User: The target is a DUF4258 domain-containing protein from Ectothiorhodospiraceae, possibly just one domain of it: MTKDGIGHPLGRGDATRLIHELARNADVTRIFSGHARQRMVERQVHADWVDQVLREGHVDQVRQENGSWRYRVVHVDPWGRTAVVTAIPDPLHLVIVTVTRSE
The starting design is an 80-residue minibinder: NKLKEIKKELKNKIKFLKKGDFEGALRVVKILIEIKKLIKEGVAKEEIKKMLEEIKEEFKDKENVVFYIDQMLKVIDKIQ

Predicted starting complex, target first:
């Protein structure tokens, strides 16, 4: 059993639904890791694009890394595929761990 | 009074919580958002913690409730 604030891990579908709700709630704090900020600069990914992925994408991977559960959210638009790796350390914080963009 | 009614509402929302699913996770998020609102309106964090401890004691035999109450208590100190 996890000791983290929402009972990790969530299955892909449940994680998708929860992240959509967290992304739409102004009272939930988004925390961009230093790595995520660096990737966003390197790949020219705007925060608005990350927000779109979180609100409209879907979780395609659930993985435990360094004792915490990570949810990779993917969104496809006409220009490419963007993936945002997230963590939810407690119910009021959504951490953007890294961002990747392909094609 | 106001805190008593909020306590009743929280008890109704929390007593059937499950771990590892969307509904349980979402209810905890919504409860904490309401708590954040109460703090902004001037309710002392100590009163909210006391209320949560009372609920925790009432439901001490329900592992899922105790788990989520403890998570809420940890987050209270982080709220502005």
């Amino acid at each position: 059993m996890t000791k983290d604030g929402i009972g990790h891990p969530l299955g892909r579908g449940d994680a998708t639904r929860l992240i959509h709700e967290l992304a739409r709630n102004a009272d939930v704090t988004r925390i961009f890791s230093g790595h995520a900020r660096q990737r966003m600069v390197e790949r020219q990914v705007h925060a608005d694009w990350v927000d779109q992925v979180l609100r409209e994408g879907h979780v395609d991977q659930v993985r435990q890394e360094n004792g915490s559960w990570r949810y990779r959210v993917v969104h496809v638009d006409p220009w490419g595929r963007t993936a945002v790796v997230t963590a939810i350390p407690d119910p009021l914080h959504l951490v953007i761990v890294t961002v990747t963009r392909s094609e | 009074n106001k805190l008593k009614e909020i306590k009743k509402e929280l008890k109704n929302k929390i007593k059937f919580l499950k771990k590892g699913d969307f509904e349980g996770a979402l209810r905890v998020v919504k409860i904490l958002i309401e708590i954040k609102k109460l703090i902004k309106e001037g309710v002392a964090k100590e009163e909210i913690k006391k209320m949560l401890e009372e609920i925790k004691e009432e439901f001490k035999d329900k592992e899922n409730v105790v788990f989520y109450i403890d998570q809420m208590l940890k987050v209270i100190d982080k709220i502005q």
Where do they meet?

Expert: The site includes the target's N-terminal loop around Ile6, a helix carrying Asp14, Arg17, Leu18 and Glu21, and loops around Asp27 and Pro91. The binder faces it mainly with helices 2 and 4. All structures and binding effects here are computed, not measured, and may be mistaken.

User: What does F22V/F67I/K74R do as a first step?

Expert: It probably ranks worse. In binder helix 2, Phe22 lies against target Asp14, Arg17, Leu18 and Glu21, while the smaller valine reaches only Asp14. In helix 4, Phe67 covers target Lys3 and Gly7, but isoleucine just grazes Ile6. Position 74 stays marginal. Lost aromatic surface may be the cost, and the starting design stays.

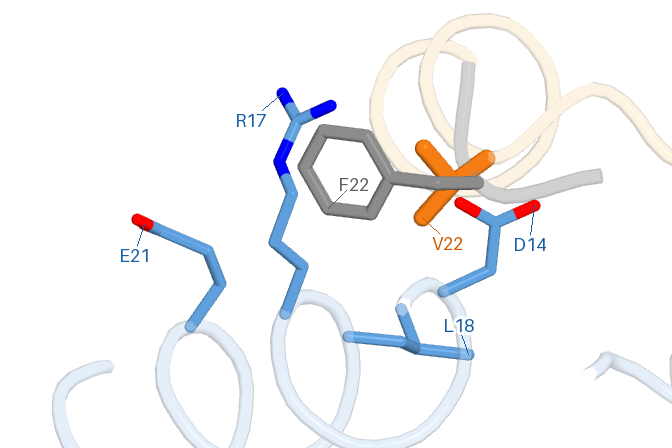
F22V near target Asp14, Arg17, Leu18 and Glu21, with the old side chain gray, the new one orange and target residues blue. Here and below, any dashes link polar atoms that lie close in one sampled model; the description keeps to bonds found in a majority of the models.

User: And L32Y?

Expert: The modelled interface deteriorates sharply. Binder Leu32, in helix 2, rests on target Pro91 and Leu92. With tyrosine, no reliable binding arrangement emerges, so there are no new contacts to inspect. Its long, rigid side chain may not fit against that loop. Leucine stays.

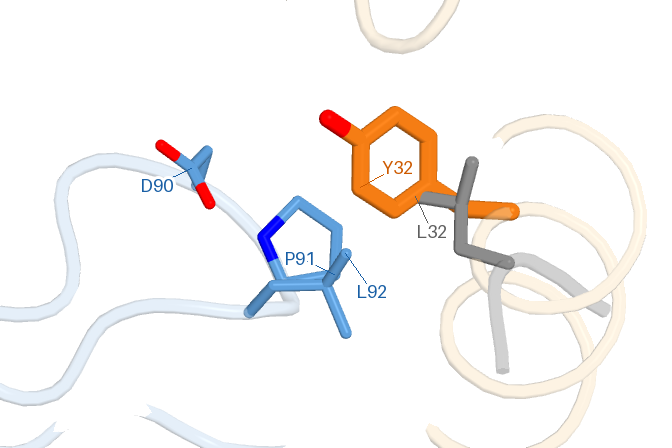
L32Y beside target Asp90, Pro91 and Leu92.

User: What about A25L/K74E?

Expert: This pair is predicted to bind better and becomes the best design so far. Binder Ala25, in helix 2, touches target Ile6 and Leu18, whereas leucine touches only Ile6. Glu74, like the lysine, merely brushes target Lys3.

The binder also shifts. Its Val29 trades target Leu22 for Leu18, its Lys30 reaches Glu21 and its Ile33 reaches Asn25, while its Phe22 leaves Glu21 and its Val28 leaves Pro91. The new seating may explain the gain, but neither mutation can be credited alone.

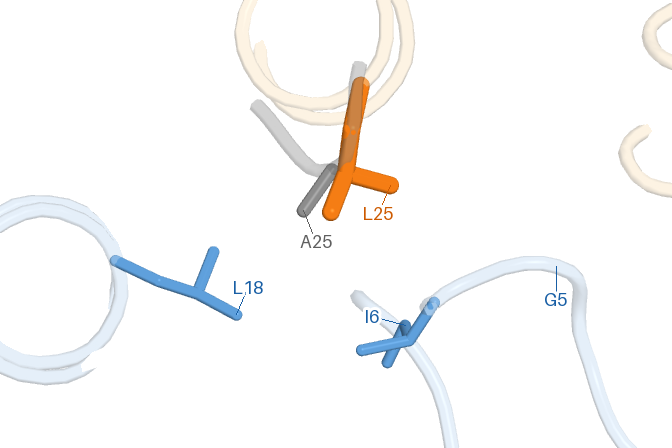
A25L with target Gly5, Ile6 and Leu18.

User: How does K30R/L32I/V43I compare with that?

Expert: It is superior by the score, and all three mutations carry forward. In binder helix 2, Arg30 keeps lysine's contact with target Glu21 and adds a salt bridge. Ile32 touches both target Pro91 and Leu92, where leucine has only Pro91 since the shift. Binder loop position 43 has no lasting contact either way. The added charge pairing and nonpolar contact plausibly outweigh a lost hydrogen bond from binder Gln71 to the backbone of target Gly5.

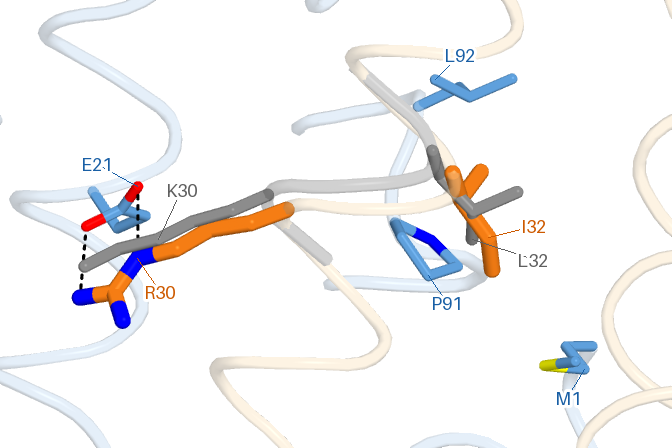
L32I and K30R with target Met1, Glu21, Pro91 and Leu92.

User: What happens with K40Y?

Expert: The modelled interaction gets weaker. Binder Lys40, in helix 2, forms a salt bridge with target Asp27. Uncharged tyrosine cannot replace it and finds no stable partner, which likely explains the drop. The mutation is not kept.

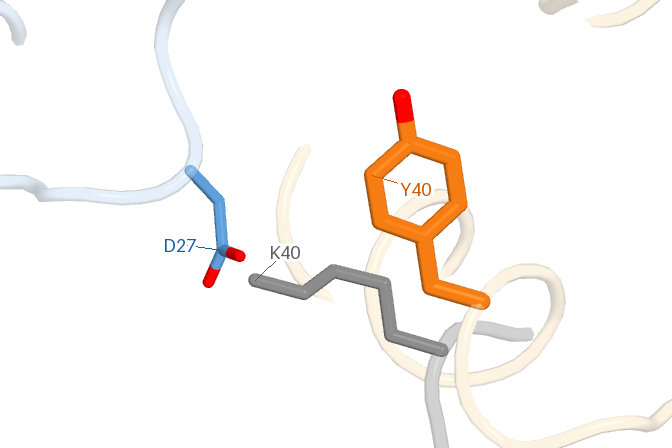
K40Y near target Asp27.

User: And F22L?

Expert: It ranks far worse and is set aside. In the best design so far, binder Phe22 spans target Leu10, Asp14, Arg17 and Leu18. Leucine keeps Asp14 and Arg17 but misses both target leucines. Being hydrophobic is apparently not enough here, and the ring's reach and shape seem to matter.

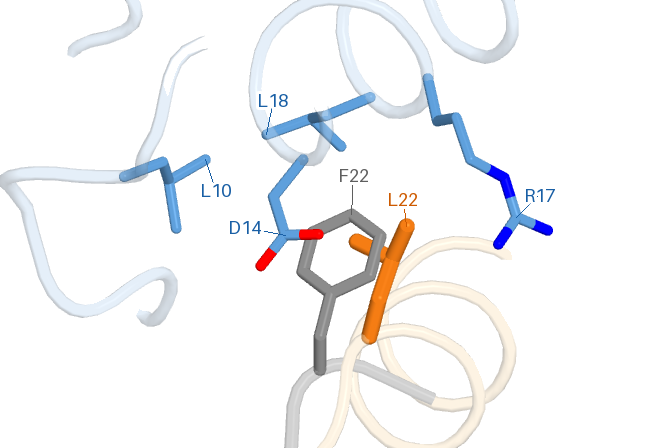
F22L among target Leu10, Asp14, Arg17 and Leu18.

User: What does the step I33G/Q71K give?

Expert: It is predicted to bind much worse, so neither mutation stays. Binder Ile33, in helix 2, sits against target Asn25 and Val28, and binder Gln71, in helix 4, here touches target Met1. The variant cannot be placed with confidence. Glycine removes the side chain and tends to loosen helices, a plausible cause, though the new lysine could contribute.

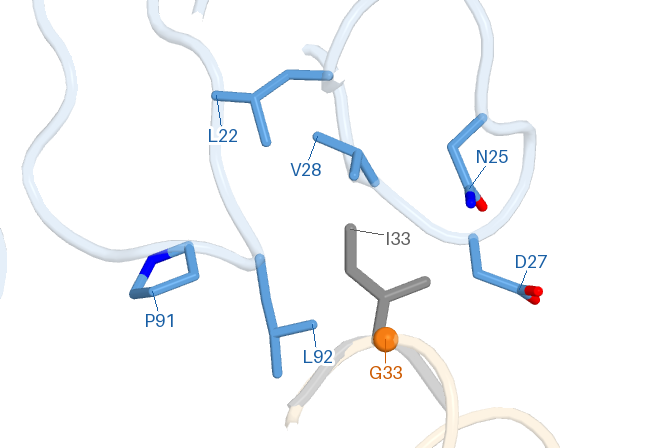
I33G laid onto the earlier design's pose, with target Leu22, Asn25, Asp27, Val28, Pro91 and Leu92.

User: How about N12D/I33R?

Expert: By the score it is far inferior, and it is dropped. Again the binder's position is uncertain. Its Asn12, in helix 1, has no consistent target contact to lose, so suspicion falls on replacing its Ile33. A long, charged arginine may suit the spot by target Asn25 and Val28 poorly, though the aspartate could affect the binder's fold.

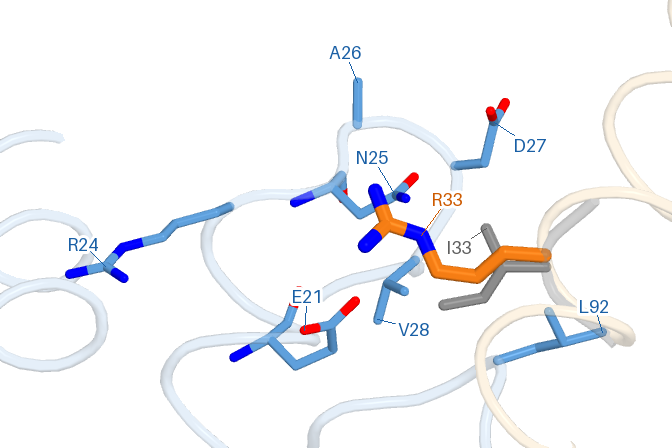
I33R laid onto the earlier design's pose, with target residues including Asn25, Asp27 and Val28.

User: What about K40R?

Expert: The modelled interface improves, making this the best design so far. Binder Arg40 forms a salt bridge with target Asp27 just as lysine does, while binder Lys37 loses its close contact with that aspartate. Arginine's flat guanidinium group may pair better with the carboxylate, but the contacts alone do not explain the gain.

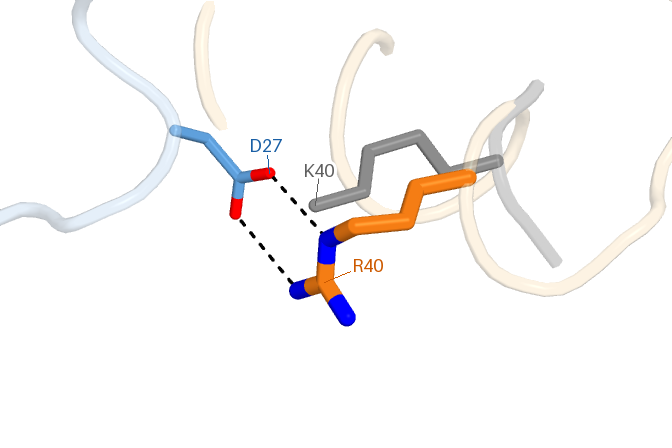
K40R beside target Asp27.

User: And F22V/L26I?

Expert: The modelled interaction gets much weaker, and the pair is discarded. Binder Val22 keeps target Asp14 and Arg17 but gives up Leu10 and Leu18. One turn along helix 2, Ile26 keeps leucine's contact with target Glu21 but also loses Leu18. Binder Val29 moves from target Leu18 to Leu22, while binder Leu25 picks up Leu18 and binder Ile33 picks up Asp27. These new contacts apparently cannot make up for the thinner cover over the target's helix.

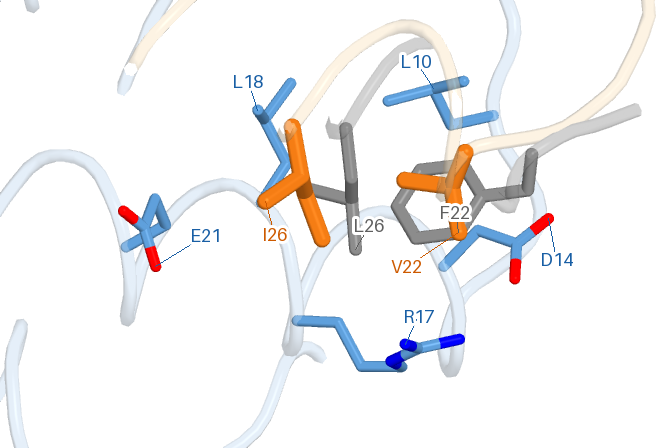
F22V and L26I with target Leu10, Asp14, Arg17, Leu18 and Glu21.

User: How does L25R/Q71A fare?

Expert: It ranks much worse and goes no further. Binder Arg25 replaces leucine's nonpolar contact with target Ile6 with hydrogen bonds to the backbone of Ile6 and Gly7. Binder Gln71, which in the best design so far again hydrogen bonds to the backbone of target Gly5, becomes an alanine touching Lys3. Binder Leu26 also loses target Leu18, while binder Val75 gains Pro91. The new hydrogen bonds may not repay the cost of bringing a charge beside a hydrophobic patch, though either mutation could be responsible.

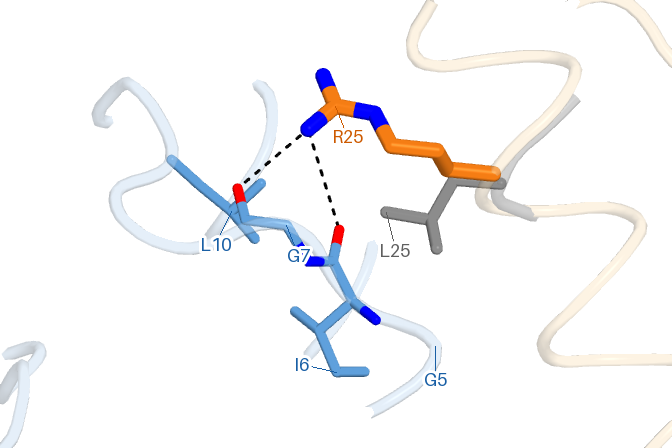
L25R with target Gly5, Ile6, Gly7 and Leu10.

User: What does K36W/V75W do?

Expert: Predicted binding is far worse, so both are left out. Binder Lys36, in helix 2, touches target Asp27 and Leu92 and hydrogen bonds to Thr29 and the Asp27 backbone. Tryptophan retains only Leu92, although binder Lys37 regains Asp27. In helix 4, Trp75 exchanges valine's contact with target Leu92 for Ile6, Asp90 and Pro91. Lost polar bonds, crowding by the large rings, or both could explain the result.

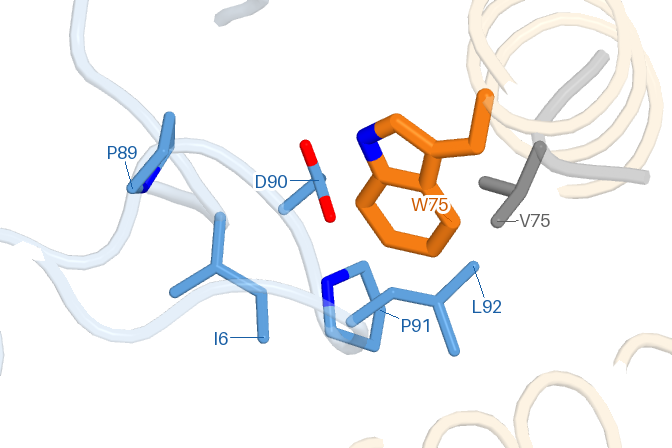
V75W with target Ile6, Pro89, Asp90, Pro91 and Leu92.

User: And R40Q/E74L?

Expert: The modelled interface deteriorates greatly, and the best design so far stands. Neutral Gln40 on the binder only skims target Asp27, where arginine makes a salt bridge. Binder Leu74 loses glutamate's faint contact with target Lys3. The missing salt bridge is the likelier cause, in line with K40Y, but the mutation at 74 may add to it.

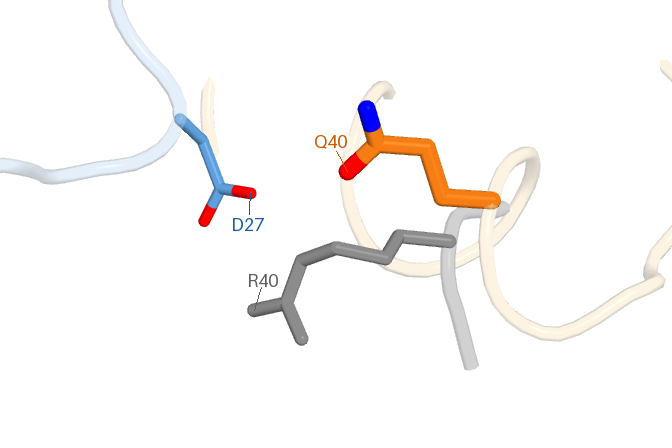
R40Q near target Asp27.

User: What comes of V28A/I32H?

Expert: It ranks better, and both mutations carry forward. Binder position 28, in helix 2, makes no regular target contact as either valine or alanine. His32 rests on target Pro91 and Leu92 as isoleucine does, and binder Phe22 loses target Leu10. These contacts offer no clear reason for the gain. Alanine favors helices, and histidine's small ring may fit where tyrosine seemingly does not, although tyrosine is modelled only in the starting design.

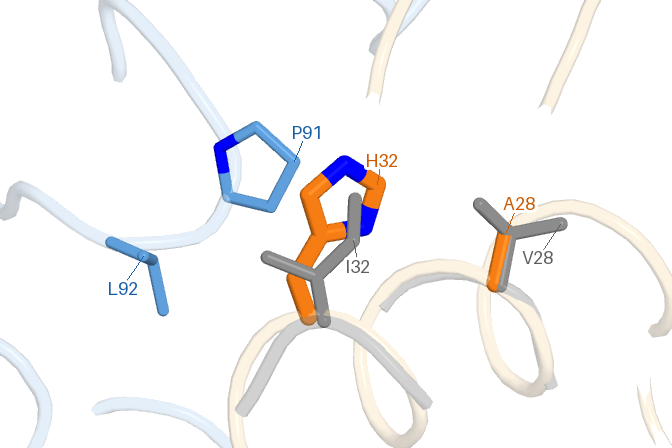
I32H and V28A with target Pro91 and Leu92.

User: What about R30K/I33R?

Expert: This variant is far inferior by the score and is not adopted. It has no dependable placement on the target. The mutations remove binder Arg30, which forms a salt bridge with target Glu21, and binder Ile33, which lies against target Asn25 and Val28. Lys30 is tolerated in earlier designs, whereas every variant replacing Ile33 loses a clear pose, so position 33 is the stronger suspect.

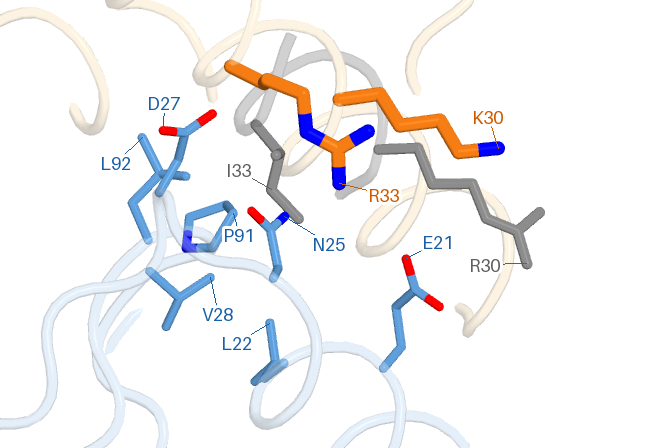
I33R and R30K laid onto the earlier design's pose, with target residues including Glu21, Asn25 and Val28.

User: And F22Y/K37R?

Expert: The modelled interaction is much weaker, so neither is retained. Binder Tyr22 still touches target Asp14 and Arg17, but swaps phenylalanine's nonpolar contact with Leu18 for a hydrogen bond to its backbone. Binder Glu23 loses its salt bridge with target Arg17. Position 37, in helix 2, stays at the fringe of target Asp27 with either side chain. The extra hydroxyl may displace the ring, although K37R is not tested separately.

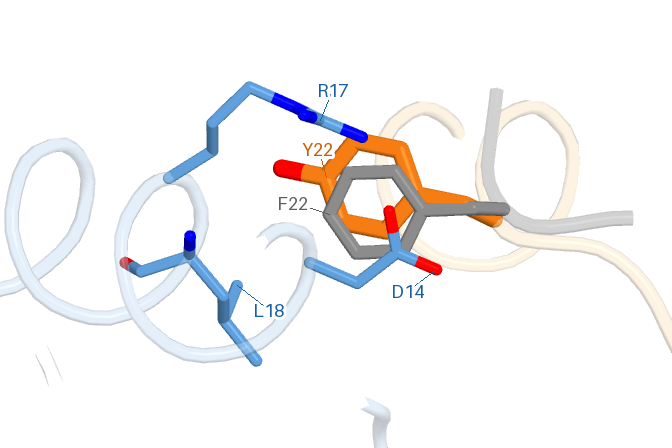
F22Y with target Asp14, Arg17 and Leu18.

User: Which design is best overall?

Expert: The one reached with V28A/I32H. It differs from the start by A25L/V28A/K30R/L32H/K40R/V43I/K74E, has a confidently modelled interface and is predicted to bind far better.

Its sequence is: NKLKEIKKELKNKIKFLKKGDFEGLLRAVRIHIEIKKLIREGIAKEEIKKMLEEIKEEFKDKENVVFYIDQMLEVIDKIQ

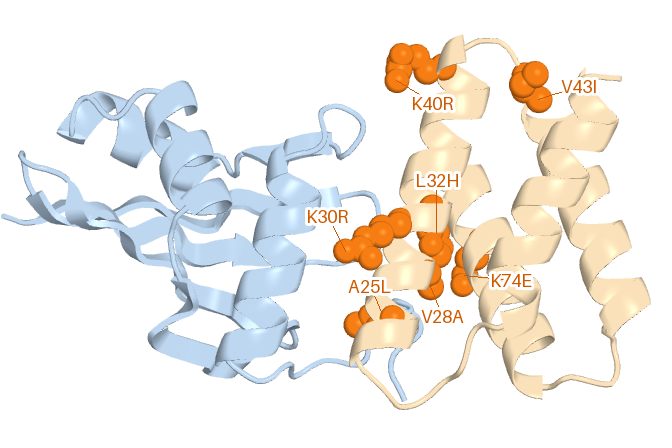
The whole final complex, with the target pale blue, the binder pale orange and side chains that differ from the start as orange spheres.

User: What does this target want from a binder?

Expert: The predictions favor a helix 2 that combines closely fitted hydrophobic side chains with charged partners for the target's exposed charges. Binder position 22 suits phenylalanine, lying across target Asp14, Arg17 and Leu18. Binder Leu25 covers target Ile6, binder Leu26 and Val29 meet Leu18, and binder Ile33 fits against Asn25 and Val28. Position 32 accepts a medium-sized side chain against target Pro91 and Leu92, with histidine in the best design.

Around these, the favored pairings are binder Glu23 with target Arg17, binder Arg30 with Glu21, and binder Lys36 and Arg40 with Asp27. From helix 4 and just beyond, binder Gln71 bonds to the target's Gly5 backbone, Lys78 pairs with target Asp90, and Val75 and Ile79 cover target Leu92.

The predictions argue most directly against leucine at binder position 22, tyrosine at 32 and losing the positive charge at 40. With less certainty, because the mutations come in combinations, they also disfavor valine or tyrosine at 22, glycine or arginine at 33, arginine at 25, and tryptophans at 36 and 75.